Scientist: The target is a DUF2283 domain-containing protein from Bacteroidota, possibly just one domain of it: MKYRIDIGSPVDYEELVAYVIINGQQVALINQDKGSNAVMVELLDTHANGKGVEFDVLIEALQKAKKILLG

Our starting binder is an antibody Fv: VH: EVQLVESGGGLMRPGGSLKLSCAASGFTFSKYFMSWVRQTPEKRLEWVAYINSDGDMPYYADTEKGRFTISRDNAKNTLYLQLSSLKIEDTAMYYCVRINVKIGGLDYWGQGTSVTVSS VL: DIKMTQSPSSMYASLGERVTFTCKASQDVETLVSWFQQRPGKSPKTLIYRTNKLYDGVPSRFSGSGSGQDYSLTISSLEYEDMGVYFCLQHFGGTMTFGGGTKLELK

Predicted structure:
């Protein structure tokens, strides 16, 4: 798979979140604490990915994560 | 009423193949993740695989990677598990289980279909 | 791999007793822990999701608690119908791991 979406419930968030994982590394966190019409993305430090991640893979992964959280 | 009805189990020899099905009714199947969980003769529960609502993101337990394929047909409200290269250790009751991502849990279990692998 | 250690493997209790089951995860599982009951000869049923949320139709004598690595399920007053095996499950990080189960028998 080009990416993986994992569901989390970290203590800092009231609602479930989605973790976006590309090349075995978490690159973003999607949360819905501001409601389903204001989904937020938290970009994470990806030093281990070297030159970053493929643009289209990231966009697709973020869209998929949002769809999974919102259902 | 939510219903999950598994079928396709049977007696197999090692190295054989078998396709399990789970017919879903009483809910909007395409809105839910679905999973297979098996119970060994020792009564231990083991996760096998799950798949997202669209059917394009399968996830597998490490021990089953490469031998099993989870899939779904949302037009037929059916979940599948293709078992290949069967081993004696695959002997179990196989349950179809609904995952509700919005609540963060597994919420409905089927009655199971039995798979026995023996030489 | 996240392990779920469930102990004891069996226990005996009397009607009306308070019963507590425990599970320990090998790492923080972000409260993504569920509990299931399996009565003799039946498929498992969901009791608790997300540590302490009661699934619809589950009697209020069941409750759950925990955080981090330590989780528990409590029956406040044991009833005859509560006999069976209780399993915990973590479903954090794109994986699922069940505990080994605790068999509850009437004394």
């Amino acid at each position: 798979m080009k990416y993986r979406i994992d569901i989390g419930s970290p203590v800092d968030y009231e609602e479930l979140v989605a973790y976006v994982i590309i090349n075995g590394q978490q690159v973003a966190l999607i949360n819905q604490d501001k409601g389903s019409n204001a989904v937020m993305v938290e970009l994470l430090d990806t030093h281990a990915n070297g030159k970053g991640v493929e643009f289209d893979v990231l966009i697709e992964a973020l869209q998929k994560a949002k769809k999974i959280l919102l259902g | 009423e939510v219903q999950l009805v598994e079928s396709g189990g049977g007696l197999m020899r090692p190295g054989g193949s078998l396709k399990l099905s789970c017919a879903a009714s009483g809910f909007t199947f395409s809105k839910y993740f679905m999973s297979w969980v098996r119970q060994t003769p020792e009564k231990r529960l083991e996760w096998v695989a799950y798949i997202n609502s669209d059917g394009d993101m399968p996830y597998y337990a490490d021990t089953e990677k490469g031998r099993f394929t989870i899939s779904r047909d949302n037009a037929k409200n059916t979940l599948y598990l293709q078992l290949s290269s069967l081993k004696i250790e695959d002997t179990a009751m196989y349950y179809c289980v609904r995952i509700n991502v919005k609540i963060g849990g597994l919420d409905y279990w089927g009655q199971g279909t039995s798979v026995t692998v023996s030489s | 791999d996240i392990k779920m250690t469930q102990s004891p493997s069996s226990m005996y209790a009397s009607l009306g007793e308070r019963v507590t089951f425990t599970c320990k995860a090998s790492q923080d599982v972000e409260t993504l822990v569920s509990w299931f009951q399996q009565r003799p000869g039946k498929s498992p049923k969901t009791l608790i999701y997300r540590t302490n949320k009661l699934y619809d139709g589950v009697p209020s004598r069941f409750s759950g608690s925990g955080s981090g690595q330590d989780y528990s399920l409590t029956i406040s007053s044991l009833e005859y119908e509560d006999m069976g095996v209780y399993f915990c499950l973590q479903h954090f990080g794109g994986t699922m791991t069940f505990g080994g189960g605790t068999k509850l028998e009437l004394k």

Where does it sit?

Colleague: Across the target's Arg4 to Gly8 strand, nearby loops, and the helix bearing Lys64, Lys67 and Ile68. HC and LC mark the binder's heavy and light chains, each numbered sequentially. All structures and binding effects here come from assessing modelled interfaces, not from measurement.

Scientist: HC Pro58, in CDR-H2, only grazes the target's Met1. Is it true that P58E would leave predicted binding unaffected?

Colleague: Yes, essentially unaffected. Glutamate also just brushes Met1, so the position seems peripheral. We keep proline.

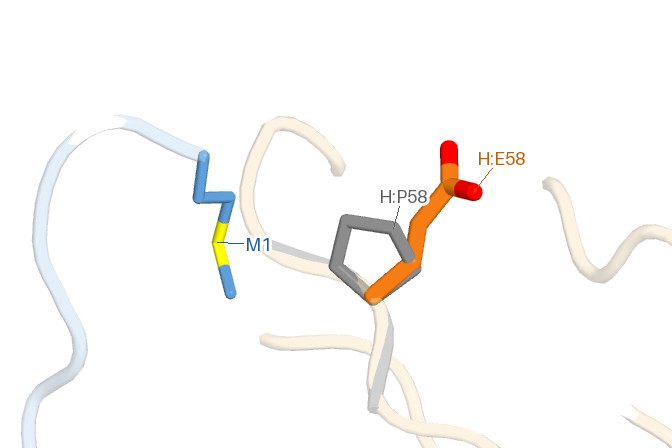
HC P58E beside Met1, with the old side chain gray, the new one orange and target residues blue. The close-ups each come from a single predicted structure, whose polar contacts are dashed; only those that persist from model to model count as bonds in the text.

Scientist: LC Leu32, in CDR-L1, rests against the target's Gly8 and Ser9. Summarise the predicted consequence of L32R.

Colleague: Greatly reduced binding, and the mutant has no reliable docked structure. A long, charged side chain may fit poorly so close to the target backbone. Leucine stays.

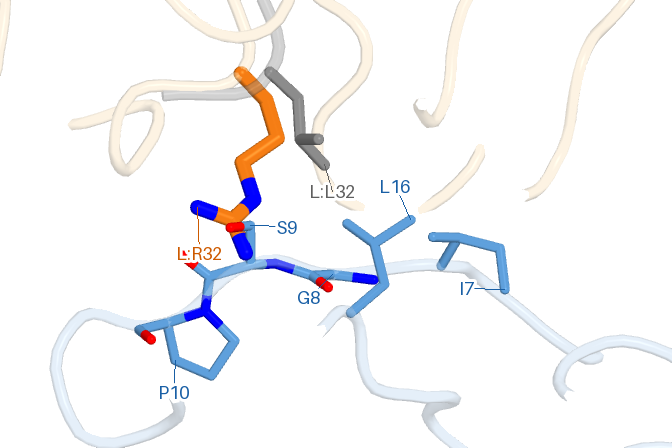
LC L32R laid onto the earlier design's pose, with target Ile7, Gly8, Ser9, Pro10 and Leu16.

Scientist: LC His91, in CDR-L3, makes no consistent target contact. Does H91F make this a weaker binder?

Colleague: Not weaker; stronger, in fact, by prediction, so it becomes the incumbent. Phenylalanine makes no consistent contact either, but LC Arg50 gains a hydrogen bond to the target's Glu14 backbone. The benefit may be indirect, through loop packing; the contacts don't settle it.

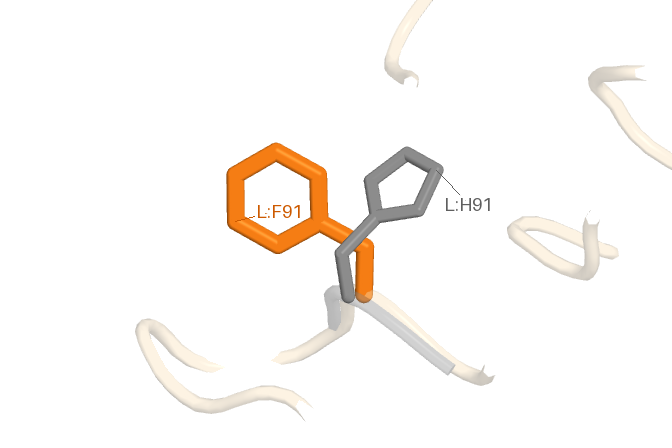
LC H91F, with no target residue close enough to draw.

Scientist: Back to LC Leu32, against Gly8 and Ser9. What is the net effect of L32N on the incumbent?

Colleague: A large predicted loss, again without a dependable pose. Asparagine is close to leucine in size but polar, so bulk alone probably doesn't explain this position's preference. We retain leucine.

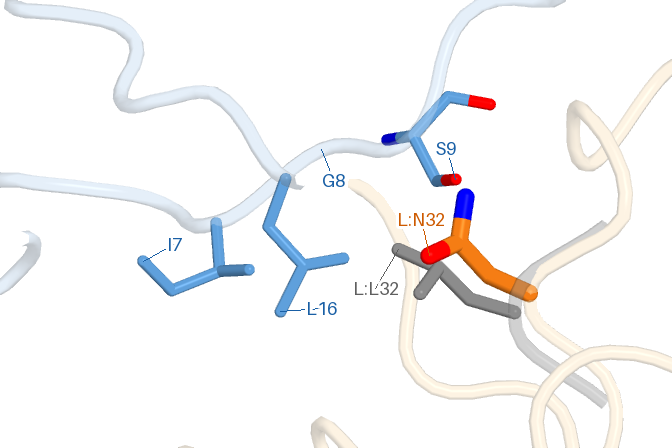
LC L32N superimposed on the earlier design's pose, with target Ile7, Gly8, Ser9 and Leu16.

Scientist: LC Arg50, in CDR-L2, hydrogen-bonds to the target's Ser9 and Glu14 backbone and leans on Leu16. Would R50Y leave binding unaffected?

Colleague: No, predicted binding drops. Tyrosine keeps the Leu16 contact but neither hydrogen bond, and HC Lys102 loses one to the target's Leu70 backbone. Arginine stays, its flexible reach and multiple donors apparently suiting this loop.

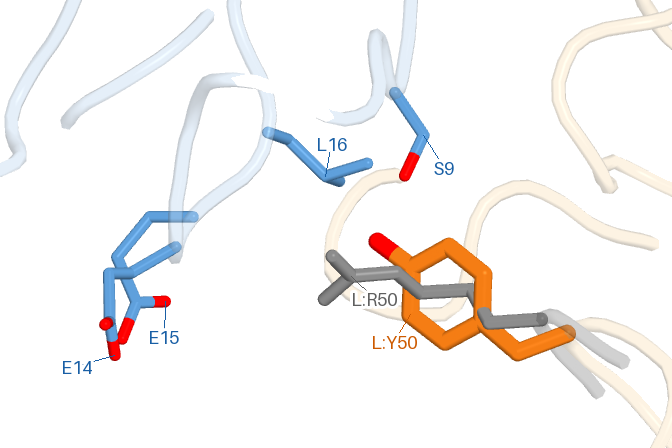
LC R50Y near target Ser9, Glu14, Glu15 and Leu16.

Scientist: HC Tyr59, in CDR-H2, lies against the target's Arg4 and hydrogen-bonds to the Ile5 backbone. Summarise the consequence of Y59P.

Colleague: Reduced binding in the model, so it is dropped. Proline holds no lasting target contact, presumably because it lacks both the reach and a hydrogen-bond donor.

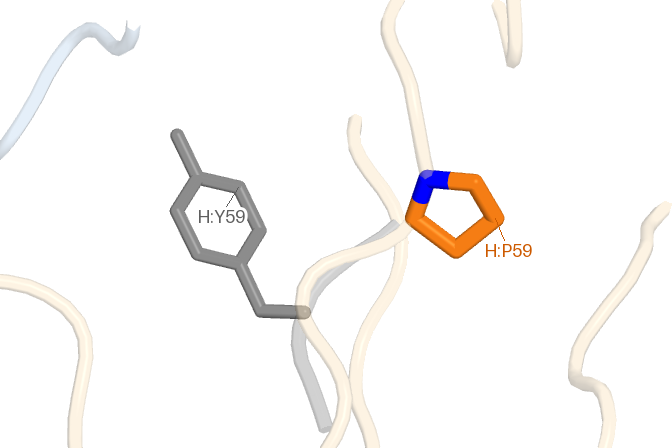
HC Y59P, with the old binder laid onto the new pose and no target residue near enough to draw.

Scientist: HC Asp54, also in CDR-H2, forms salt bridges with the target's Lys64 and Lys67. I wonder whether D54N weakens binding.

Colleague: Yes, it is predicted to be weaker. Asparagine loses both bridges and merely skims Lys64. Its shape is nearly the same, which points to the missing charge. We keep aspartate.

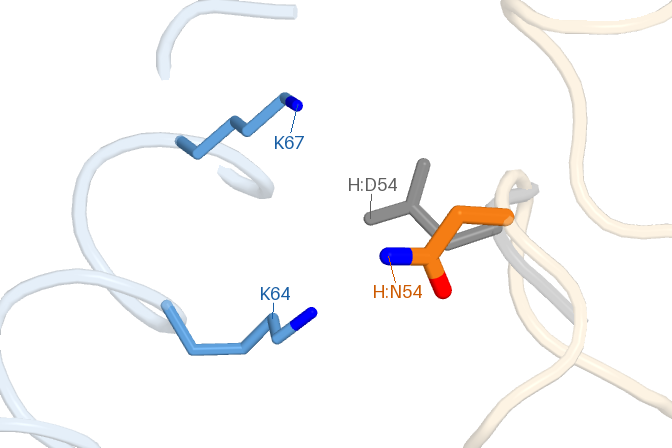
HC D54N facing target Lys64 and Lys67.

Scientist: And the net effect of HC D54E, replacing that same bridging aspartate?

Colleague: No appreciable net effect is predicted. Glutamate bridges both lysines and also packs against Lys67. Charge evidently matters more here than length, and the incumbent stands.

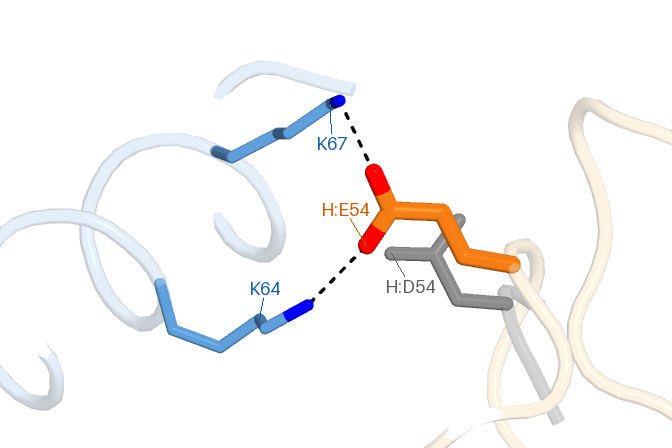
HC D54E with target Lys64 and Lys67.

Scientist: Nearby, HC Asn52 makes only glancing contact with the target's Lys64. Is it true that N52D would leave binding unaffected?

Colleague: No, predicted binding rises, and we carry it forward. Aspartate forms a salt bridge with Lys64, joining HC Asp54 and Asp56. Adding charge without bulk probably outweighs the packing that HC Met57 loses against the target's Arg4.

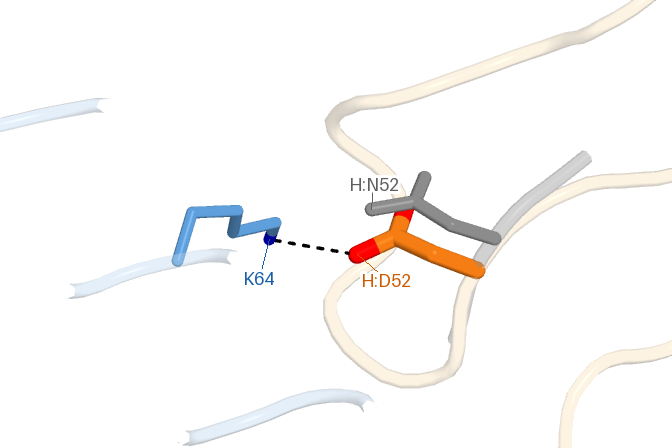
HC N52D beside target Lys64.

Scientist: With HC Asp52 now bridging to Lys64, summarise the consequence of D52W.

Colleague: Reduced binding, as modelled. Tryptophan touches the target's Ile5, Lys64 and Ile68, but the bridge disappears and HC Met57 loses its contacts with Ile5 and Lys64. The ring seems to displace a useful neighbour, so aspartate remains.

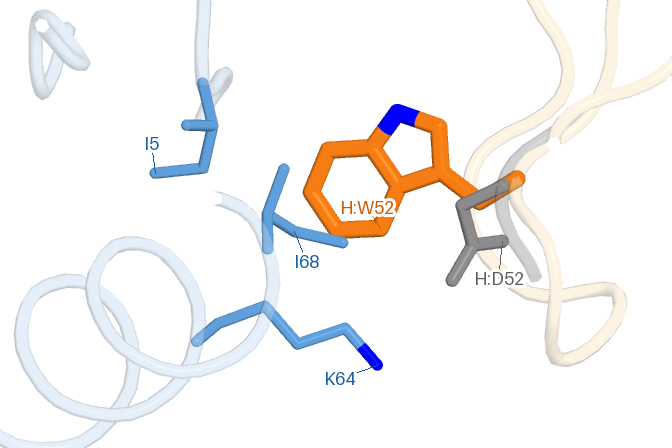
HC D52W among target Ile5, Lys64 and Ile68.

Scientist: LC Gly94, in CDR-L3, scarcely reaches the target's Asp6. Might G94R make this a weaker binder?

Colleague: Yes, far weaker by prediction, and we discard it. Arginine packs against the target's Arg4, bringing positive charges together. HC Met57 regains its Arg4 contact, but HC Tyr59 loses its hydrogen bond to Ile5. Repulsion and crowding probably both contribute.

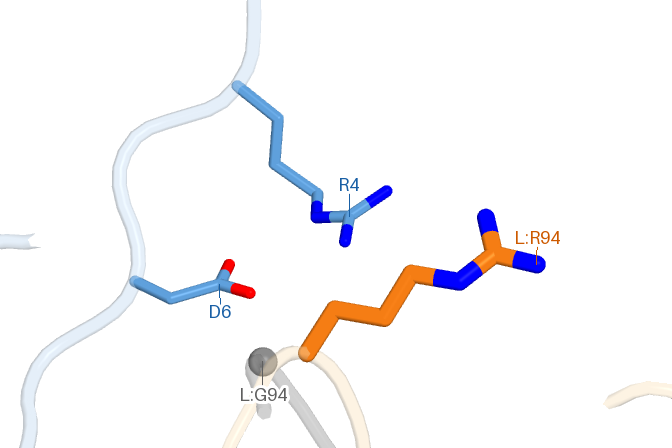
LC G94R near target Arg4 and Asp6.

Scientist: HC Gly104, in CDR-H3, is marginally in contact with the target's Leu16. What is the net effect of G104A?

Colleague: A predicted net gain, making this the incumbent. The added methyl packs against Leu16, plausibly filling a small hydrophobic gap. Alanine may also steady the loop.

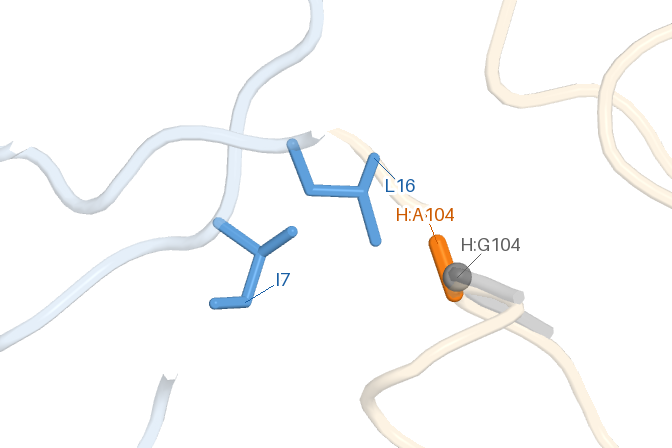
HC G104A with target Ile7 and Leu16.

Scientist: LC Leu32 still sits on Gly8 and Ser9. Would L32F leave binding unaffected?

Colleague: No, predicted binding falls sharply. Phenylalanine keeps those contacts and adds the target's Ile7 and Leu16, while LC Glu30 stops packing against the target's Tyr19. The contacts hardly explain so large a loss, though the ring may shift the fit. Leucine stays.

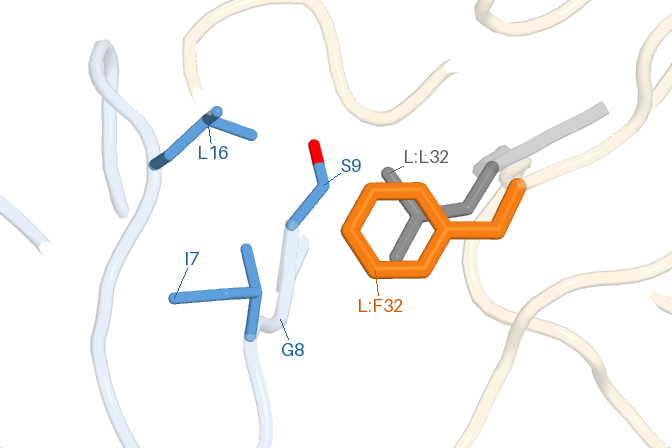
LC L32F against target Ile7, Gly8, Ser9 and Leu16.

Scientist: Summarise the consequence of LC L32H, replacing the same leucine over Gly8 and Ser9.

Colleague: Reduced predicted binding, though less severely. Histidine packs against Ile7 and Gly8 and hydrogen-bonds to Ser9's backbone and side chain, but HC Ala104 loses its Leu16 contact. Those bonds may partly offset a poorer fit. We keep leucine, whose compact, nonpolar shape none of these substitutes matches.

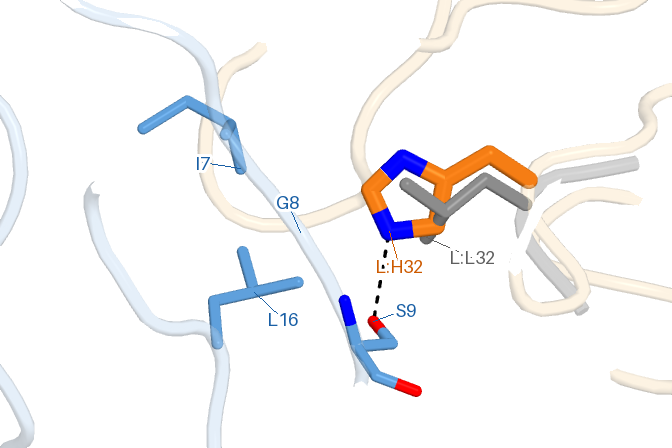
LC L32H against target Ile7, Gly8, Ser9 and Leu16.

Scientist: Returning to HC Tyr59, with its Arg4 packing and Ile5 hydrogen bond, does Y59W weaken binding?

Colleague: Yes, a weaker binder is predicted. Tryptophan preserves the packing but loses the hydrogen bond. An aromatic ring alone seems insufficient; tyrosine probably places its hydroxyl where the backbone can use it, so it stays.

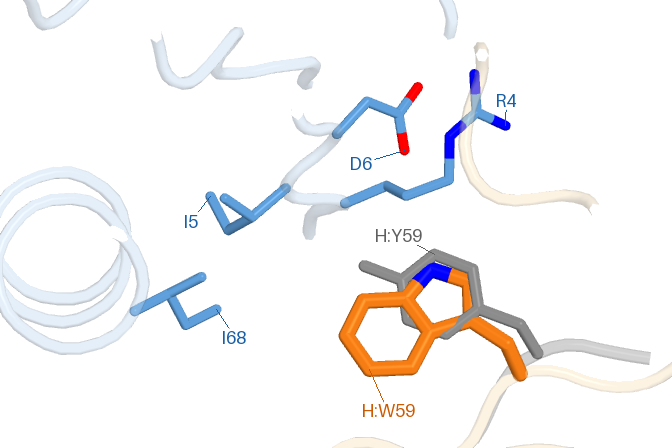
HC Y59W near target Arg4, Ile5, Asp6 and Ile68.

Scientist: What is the net effect of LC G94N, at the glycine that brushes Asp6?

Colleague: A net loss in predicted binding. Asparagine contacts Arg4 and Asp6, and LC Gly93 gains a backbone-to-backbone hydrogen bond with the target's Ile7. Yet HC Tyr59 again loses its bond to Ile5. Even an uncharged side chain seems to disturb that arrangement, so glycine remains.

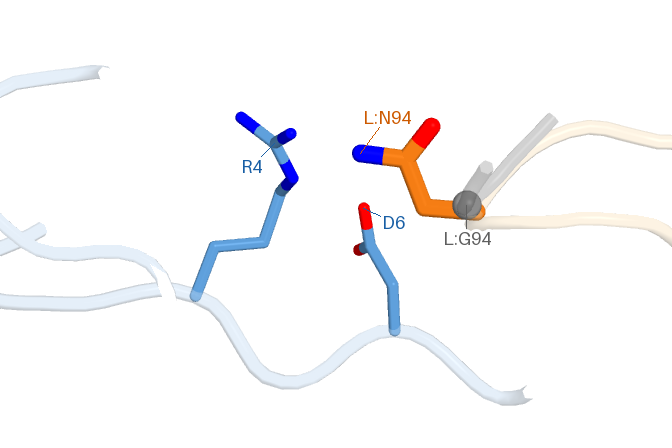
LC G94N beside target Arg4 and Asp6.

Scientist: LC Asn52, in CDR-L2, has no persistent target contact. Is it true that N52S would leave binding unaffected?

Colleague: Yes, essentially unaffected in the prediction. Serine doesn't engage the target either, as expected for a position off the interface. The incumbent is unchanged.

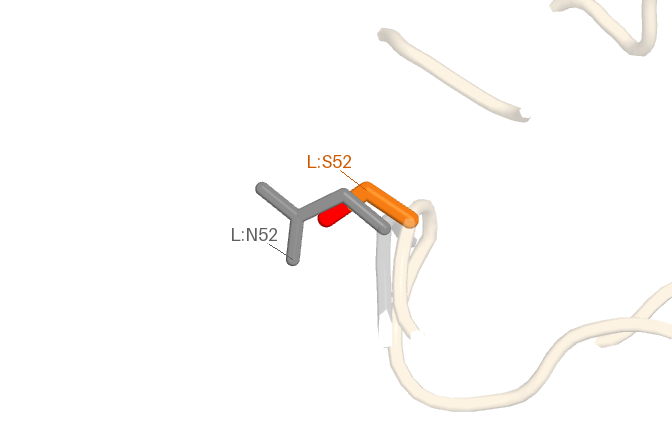
LC N52S, with no target residue within drawing range.

Scientist: HC Met57, in CDR-H2, nestles among the target's Met1, Tyr3, Ile5 and Lys64, and in some models Arg4. Summarise the consequence of M57L.

Colleague: Enhanced predicted binding, so we adopt it. Leucine keeps all but the Arg4 contact. With no new partners, the reason is uncertain, but a less flexible hydrophobic side chain may settle into this patch at lower cost.

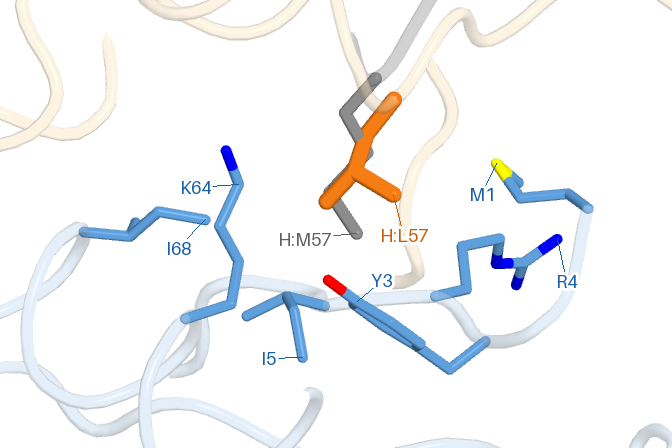
HC M57L among target Met1, Tyr3, Arg4, Ile5, Lys64 and Ile68.

Scientist: Which design comes out best overall?

Colleague: The one combining HC N52D/M57L/G104A with LC H91F. Its interface is confidently modelled, and its predicted binding is far better than the starting design's: VH: EVQLVESGGGLMRPGGSLKLSCAASGFTFSKYFMSWVRQTPEKRLEWVAYIDSDGDLPYYADTEKGRFTISRDNAKNTLYLQLSSLKIEDTAMYYCVRINVKIAGLDYWGQGTSVTVSS VL: DIKMTQSPSSMYASLGERVTFTCKASQDVETLVSWFQQRPGKSPKTLIYRTNKLYDGVPSRFSGSGSGQDYSLTISSLEYEDMGVYFCLQFFGGTMTFGGGTKLELK

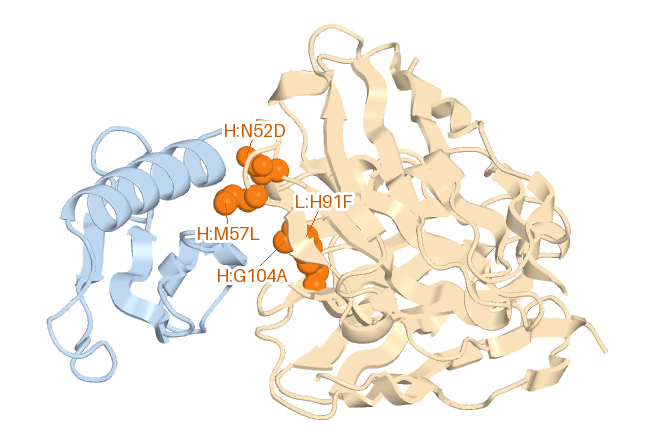
The whole final complex, with the target pale blue, the binder pale orange and side chains that differ from the start as orange spheres.

Scientist: So what does this target want from a binder?

Colleague: The predictions favor acidic residues at HC 52, 54 and 56, facing the target's Lys64 and Lys67, with either aspartate or glutamate at 54. They favor modest nonpolar side chains: HC Leu57 by Met1, Tyr3 and Ile5, HC Ala104 on Leu16, and LC Leu32 over Gly8 and Ser9. HC Tyr59 and LC Arg50 combine packing with hydrogen bonds, to Ile5 and Ser9 respectively, and LC Phe91 seems to help indirectly.

Other modelled contacts go untested by mutation: HC Phe33 on the target's Ile68, HC Val101 on Ile7, LC Glu30 with Ser9, Pro10 and Tyr19, and a backbone hydrogen bond from LC Gly93 to Arg4.

The predictions argue against neutralising the acidic cluster, putting rings or polar groups at LC 32, and replacing LC Gly94, especially with a positive charge beside the target's Arg4. Extra contacts tend not to help when they cost an existing hydrogen bond, salt bridge or neighbour's packing.